# Editing a minibinder against a bacteriocin immunity protein

The target was a bacteriocin immunity protein from Gammaproteobacteria.

Target sequence: MSNKSILERLLIEIKKYEAAPKDRDEFAARFTSAIEALEAIPYSVLQESRDWQYRIEMEGYFNEEGFESENEVVIPKLKNWVRDLIQKYS

Starting binder: SDEELIADLGLFVALLERKIKEKNASEEIVQIFDRIKELFDKVDNGQKSGDIMDEIFALLREVREKLKAQ

Computed backbone of the complex, before any changes:
Amino acid sequence: MSNKSILERLLIEIKKYEAAPKDRDEFAARFTSAIEALEAIPYSVLQESRDWQYRIEMEGYFNEEGFESENEVVIPKLKNWVRDLIQKYS
Amino acid sequence: SDEELIADLGLFVALLERKIKEKNASEEIVQIFDRIKELFDKVDNGQKSGDIMDEIFALLREVREKLKAQ
């Protein structure tokens, strides 16, 4: 499967999660699997993806506890990050 | 960025501490939370690593599960 196909599928999954946030651990696992399946990408991209995984988990904690998150734009930013990967590494 | 991630984590740690006090959490929960604070202090002082972050989030999950059972 190409990097483009992997990342386009990932973007669809991110949009689905954004519209109906549930099963955060499953979403994080699918996000991780998609990034790990990419070929010939810089190590810095893998490092950035790890920080996104932490942000996804924290957003879930804020939502579950009913706290107002300073990080409420995490998913829109994540979509943009993935779109940039599509342009750079497809 | 690391700075943005660290700031958000610090905010959540502060909010969780308030919840622990409001719920009169057990001594066990307080001890786990104190470990979280110790690890966060290392991160905030430039010692961020994957291992430290993984431990923080494992302990956060444990505190949250124990608070629900309390």

All structures, and the binding outcomes drawn from them, were computed rather than measured.

## The helices facing target Tyr54, Met58 and Tyr61

The first mutant changed binder phenylalanine 57 to arginine, in helix 3, where the ring lay against target Tyr54, Glu57, Met58 and Tyr61. Judged against the parent sequence, meaning the best design so far, the edit diminished predicted binding. No reliable bound arrangement emerged, perhaps because a charge suited this largely nonpolar patch poorly.

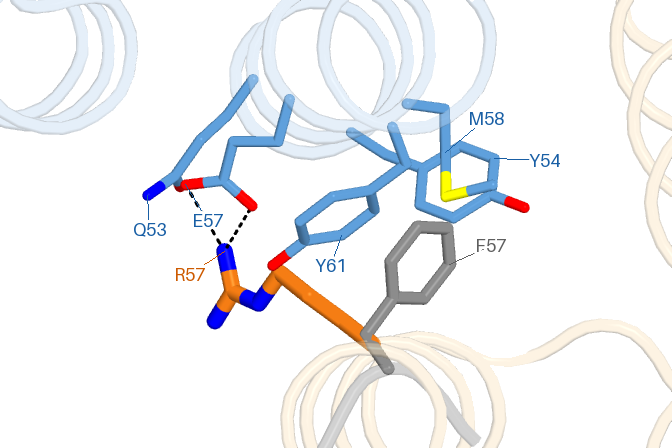
Binder phenylalanine 57 (gray) to arginine (orange), with target Tyr54, Glu57, Met58 and Tyr61 (blue). Here and below, any dashes link polar atoms that lie close in one sampled model; a bond that most other predictions lack is treated as absent in the text.

The next changed binder leucine 9 to lysine and arginine 64 to methionine. Leu9, in helix 1, touched target Met58, while Arg64, in helix 3, met target Tyr61 and paired with target Glu64. The modelled interaction suffered greatly. The binder could not be placed with confidence, and either a buried lysine or a lost salt bridge might have been responsible.

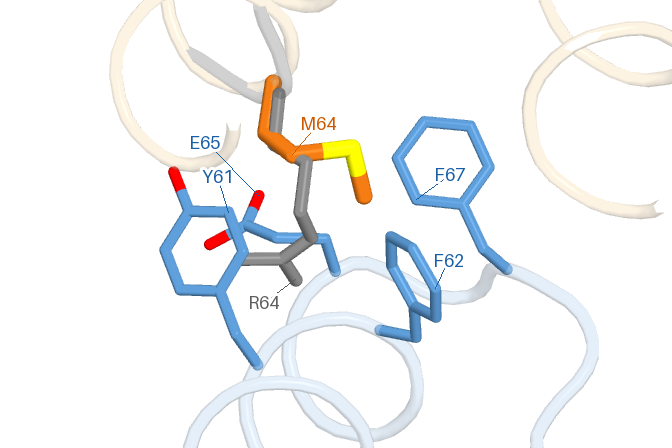
Arginine 64 to methionine near target Tyr61, Phe62, Glu65 and Phe67, with the old binder overlaid on the new pose.

Changing binder leucine 5 to asparagine replaced a helix 1 side chain that rested on target Asp51, Tyr54 and Met58. Once this edit was in the sequence, predicted affinity was lower. Asn5 still touched Met58 and hydrogen-bonded to target Arg55, which apparently did not repay the lost nonpolar contact.

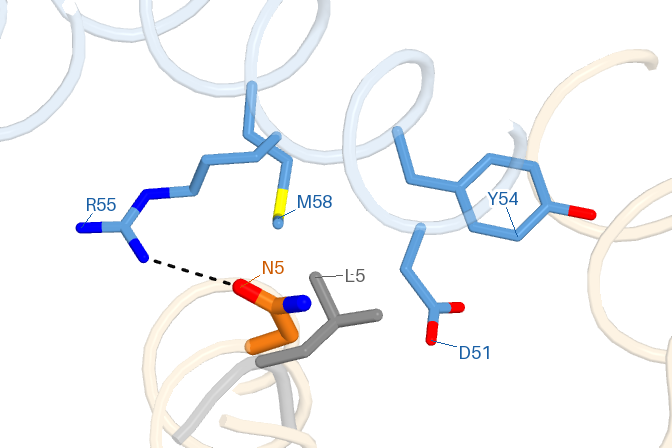
Leucine 5 to asparagine, with target Asp51, Tyr54, Arg55 and Met58.

In helix 3, binder methionine 53 to alanine shortened a side chain that leaned on target Tyr54. Against the parent sequence, this mutant lost on computed affinity. Its placement was uncertain, but alanine was probably too short to cover the tyrosine ring.

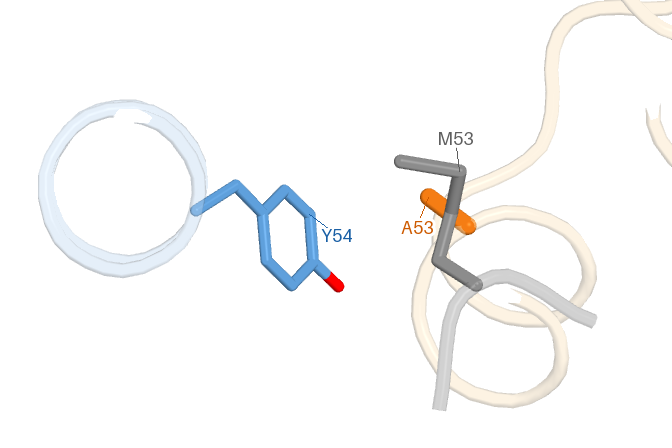
Methionine 53 to alanine, with target Tyr54.

Another mutant combined binder leucine 9 to methionine with phenylalanine 57 to arginine, both at positions touching target Met58. The predicted effect on affinity was detrimental. No dependable pose was found. Arg57 alone had already been unfavorable and could account for this, leaving the role of Met9 unclear.

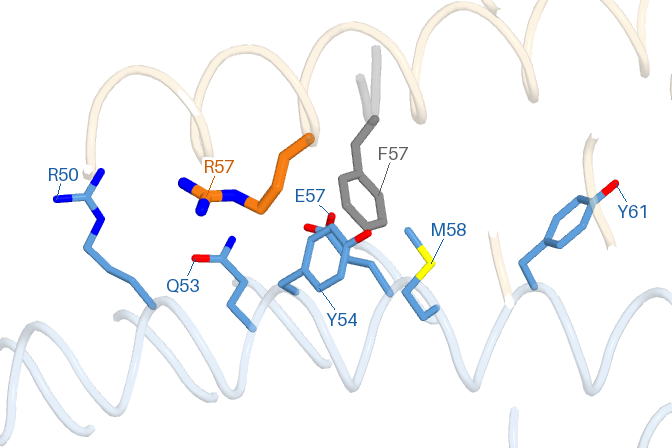
Phenylalanine 57 to arginine, with target Arg50, Tyr54, Glu57, Met58 and Tyr61.

## Around target Tyr61 and Phe62

The parent sequence was still the starting binder when its arginine 64 was changed to lysine. Besides contacting target Tyr61 and Glu64, the arginine sat near the like charge of target Arg24. The edit conferred essentially no change in predicted binding. Lys64 kept the ring contact and salt bridge, so it seemed to do the same job.

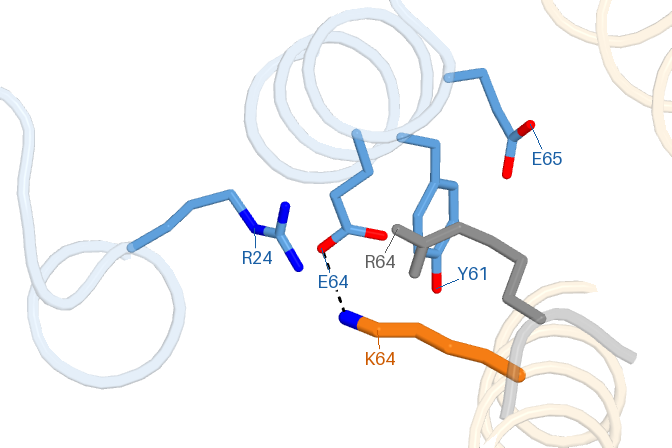
Arginine 64 to lysine, with target Arg24, Tyr61, Glu64 and Glu65.

Binder phenylalanine 12 to arginine replaced a helix 1 ring nestled against target Tyr61, Phe62 and Glu65. The computed interaction suffered severely. No convincing complex formed, suggesting that a charge was costly among these aromatic rings despite the nearby glutamate.

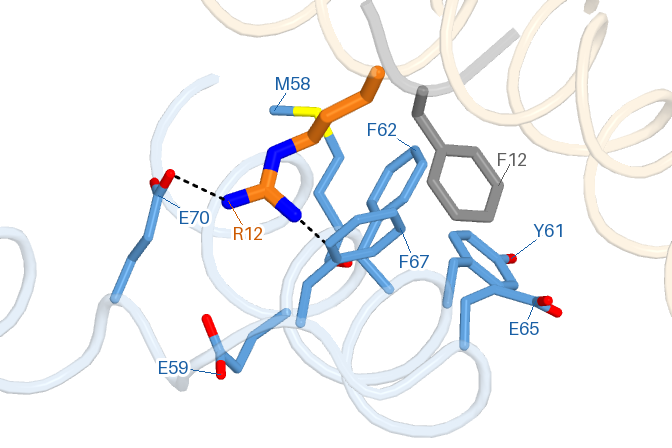
Phenylalanine 12 to arginine, with target Met58, Tyr61, Phe62, Glu65 and Phe67.

Binder leucine 5 to asparagine was then paired with arginine 64 to phenylalanine, altering the contacts with target Tyr54 and Tyr61, respectively. With both in place, expected affinity was about unchanged. The binder shifted: Asn5 hydrogen-bonded to target Asp51 and Arg55, and Phe64 met target Met58, Tyr61, Phe62 and Glu65. Since Asn5 alone had been unfavorable, the new ring probably compensated. Neither edit was kept.

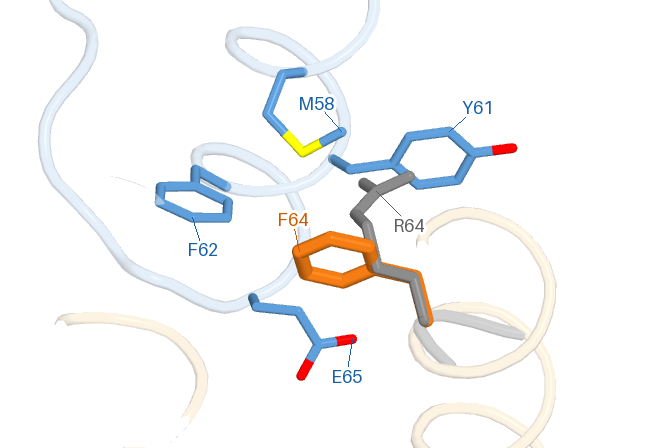
Arginine 64 to phenylalanine near target Met58, Tyr61, Phe62 and Glu65, with the old binder overlaid on the new pose.

Binder leucine 11 to phenylalanine enlarged a helix 1 residue touching target Phe62. The mutant tied with the parent sequence on predicted affinity and was set aside. Phe11 kept that contact, but binder Leu5 parted from target Met58 and binder Phe57 from target Tyr61, possibly cancelling any gain.

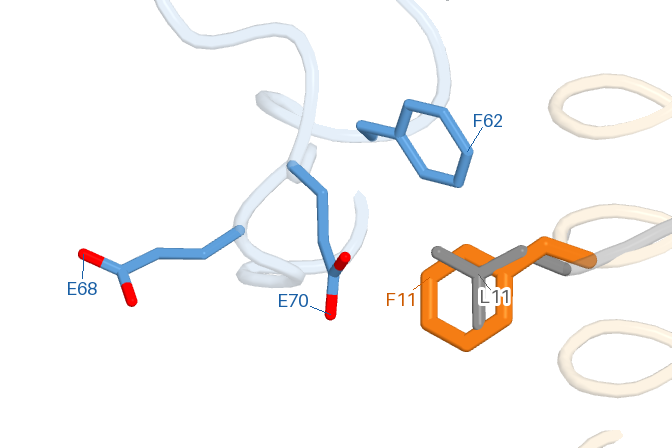
Leucine 11 to phenylalanine, with target Phe62, Glu68 and Glu70.

## Helix 3 along target Gln47, Arg50 and Tyr54

Binder glycine 50 to asparagine added a side chain where helix 3 only grazed target Arg50 and Tyr54. The computed effect on affinity was beneficial, and this mutant became the parent sequence. Asn50 hydrogen-bonded to target Gln47 and lay against Arg50. Filling this space apparently outweighed the loss of a salt bridge between binder Glu4 and target Arg55.

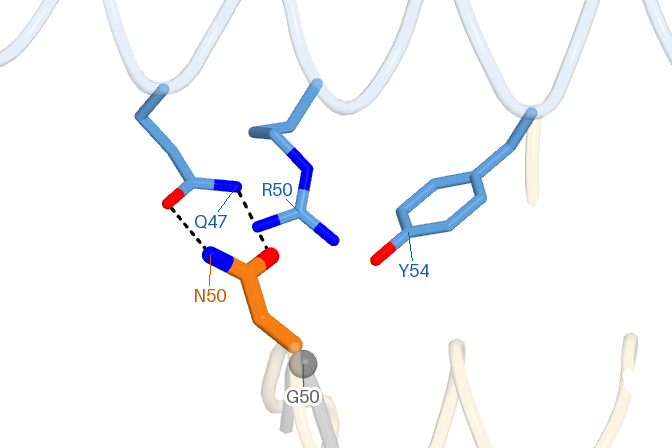
Glycine 50 to asparagine, with target Gln47, Arg50 and Tyr54.

Binder phenylalanine 57 to lysine replaced the ring amid target Tyr54, Glu57, Met58 and Tyr61. Judged against the new parent sequence, it sharply diminished predicted binding. Lys57 touched Tyr54 and paired with Glu57, but no longer reached Met58 or Tyr61, and binder Arg61 lost its own bridge to Glu57. As with arginine, charge seemed a poor substitute for nonpolar bulk.

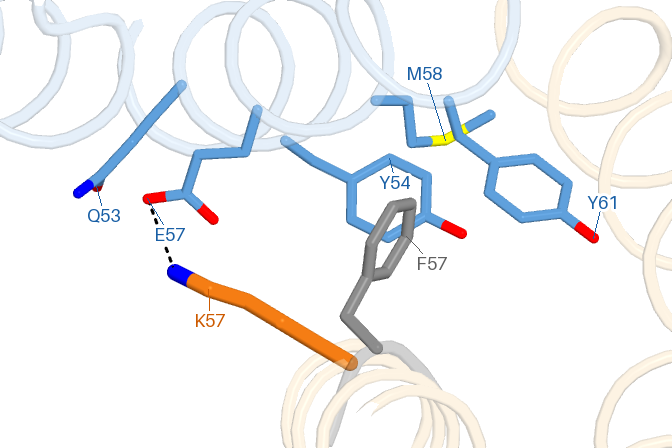
Phenylalanine 57 to lysine, with target Tyr54, Glu57, Met58 and Tyr61.

Next came binder asparagine 50 to phenylalanine, at the contact with target Gln47 and Arg50. The modelled interaction was largely unaffected, so Asn50 stayed. Phe50 rested on target Gln47, Arg50 and Tyr54, with a backbone hydrogen bond to Tyr54. Broader packing could apparently stand in for the bond to Gln47.

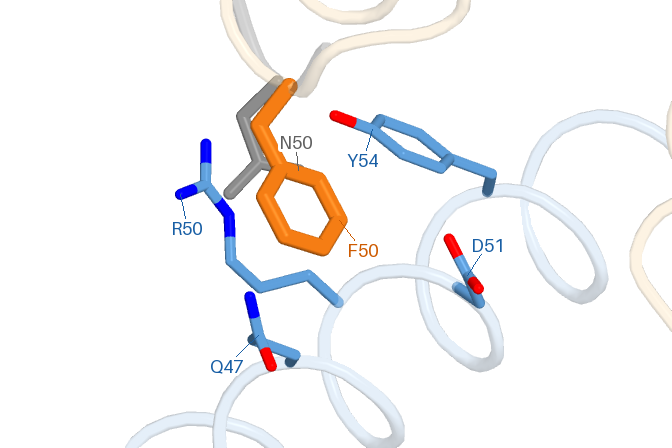
Asparagine 50 to phenylalanine, with target Gln47, Arg50, Asp51 and Tyr54.

## Helix 1 and the target's aromatic patch

Binder leucine 16 to isoleucine and glutamate 22 to arginine changed helix 1 residues that lacked lasting contact with the target. Once both were in the sequence, predicted affinity was much the same, and neither was retained. The new residues did not engage the target either, which probably explained the tie.

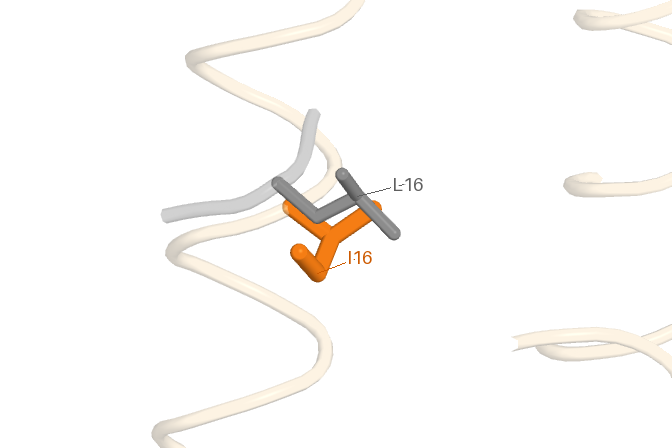
Leucine 16 to isoleucine, with no target residue near enough to draw.

Binder phenylalanine 12 to valine shrank a side chain then touching target Tyr61 and Phe62. Against the parent sequence, the mutant won on predicted affinity and was carried forward. Val12 kept those contacts and added target Met58, while binder Leu60 gained a backbone hydrogen bond to Tyr61 and binder Phe57 lost touch with that ring. A smaller, still nonpolar residue may have let the surfaces settle together.

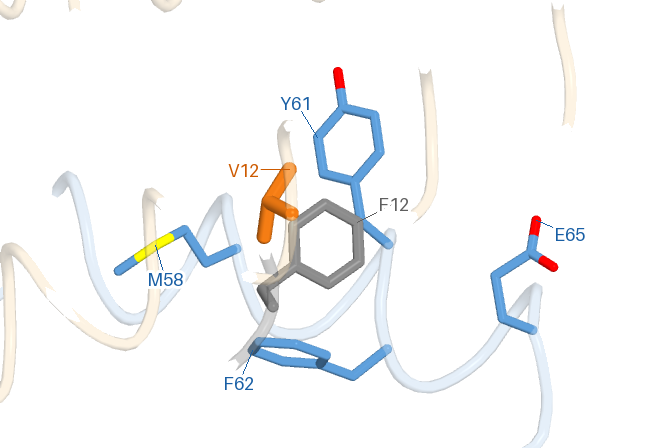
Phenylalanine 12 to valine, with target Met58, Tyr61, Phe62 and Glu65.

Binder leucine 15 to lysine was tried with leucine 16 to isoleucine. Leu15 lay against target Phe62, Glu65 and Phe67, whereas Leu16 had no consistent partner. The expected effect on affinity was beneficial, and both edits entered the parent sequence. Lys15 touched only Phe62, Ile16 now reached target Tyr61, and binder Lys19 lost its salt bridge to Glu65. Val12 may have made room for Ile16, but neither edit was tested alone.

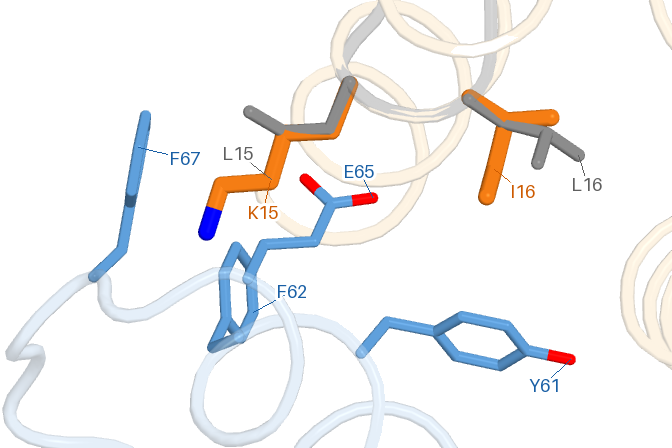
Leucine 15 to lysine and leucine 16 to isoleucine, with target Tyr61, Phe62, Glu65 and Phe67.

## The charged rim

In helix 3, binder aspartate 54 to serine accompanied arginine 64 to lysine. Asp54 paired with target Arg50 and hydrogen-bonded to target Tyr54, while Arg64 now bridged to target Asp25 and touched target Tyr61. Judged against the parent sequence, the edits diminished computed binding and were dropped. Lys64 preserved its contacts, but Ser54 made only a backbone hydrogen bond to Tyr54, and binder Asn50 traded its bonds to target Gln47 and Tyr54 for target Tyr43. Because Lys64 had earlier been neutral, losing the aspartate was the likelier cause.

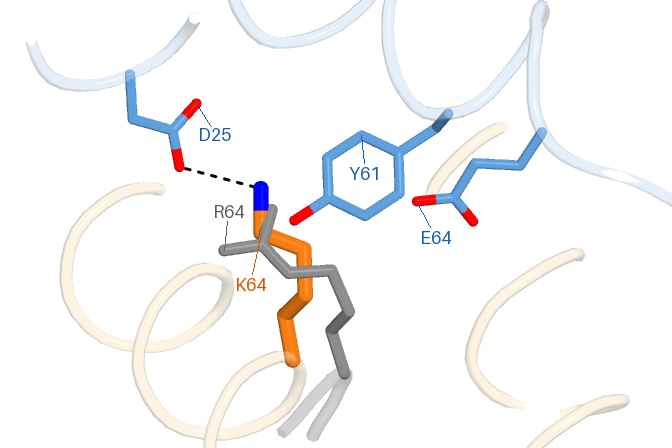
Arginine 64 to lysine, with target Asp25, Tyr61 and Glu64.

Binder lysine 15 to valine revisited the contact with target Phe62. The predicted interaction was essentially unaffected, and Lys15 remained. Val15 met target Glu65 and Phe67 instead, and binder Lys19 regained its bridge to Glu65, so a positive charge at position 15 appeared dispensable.

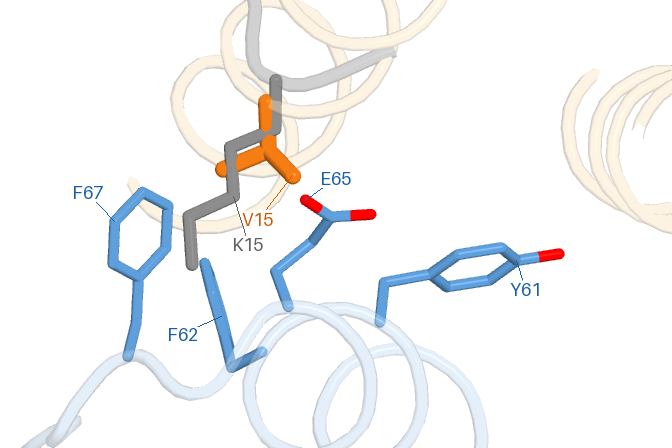
Lysine 15 to valine, with target Tyr61, Phe62, Glu65 and Phe67.

Binder glutamate 4 to aspartate shortened a helix 1 residue that no longer held a stable target contact. With this edit in place, computed affinity was about unchanged, and Glu4 stayed. Asp4 also found no partner, which likely explained why its length mattered little.

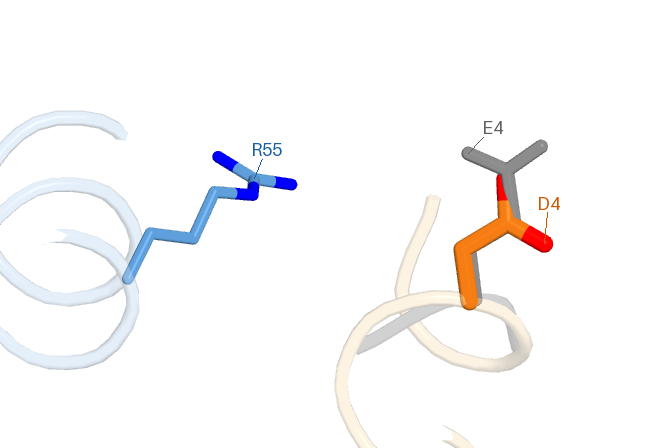
Glutamate 4 to aspartate, with target Arg55.

## The interface as a whole

The best design carried phenylalanine 12 to valine, leucine 15 to lysine, leucine 16 to isoleucine and glycine 50 to asparagine. It was predicted to bind far better than the starting binder, with a confidently modelled interface.

Final binder: SDEELIADLGLVVAKIERKIKEKNASEEIVQIFDRIKELFDKVDNGQKSNDIMDEIFALLREVREKLKAQ

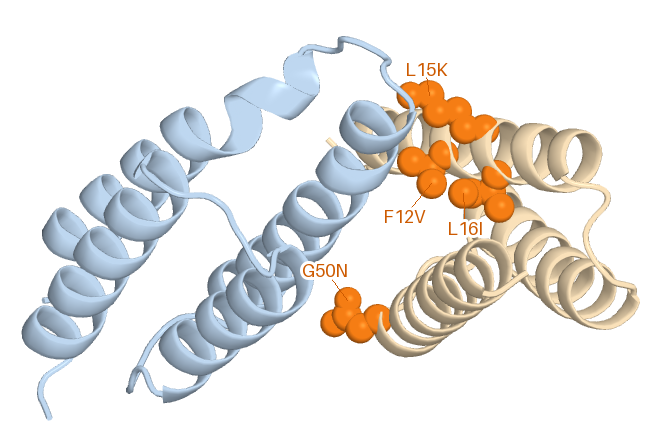
The final complex, with the target pale blue, the binder pale orange and side chains that differ from the start as orange spheres.

The predictions favored a nonpolar binder face over target Tyr54, Met58, Tyr61 and Phe62. That meant substantial hydrophobic side chains at binder positions 5, 53 and 57, probably also at 9, and a compact one at 12, with Ile16 alongside. At the rim, they favored asparagine or phenylalanine over glycine at binder position 50, and probably an aspartate at 54 facing target Arg50. Binder positions 4, 11, 15 and 64 tolerated some variation. The edits to avoid were a positive charge at 12 or 57, alanine at 53, and asparagine at 5 without compensation elsewhere.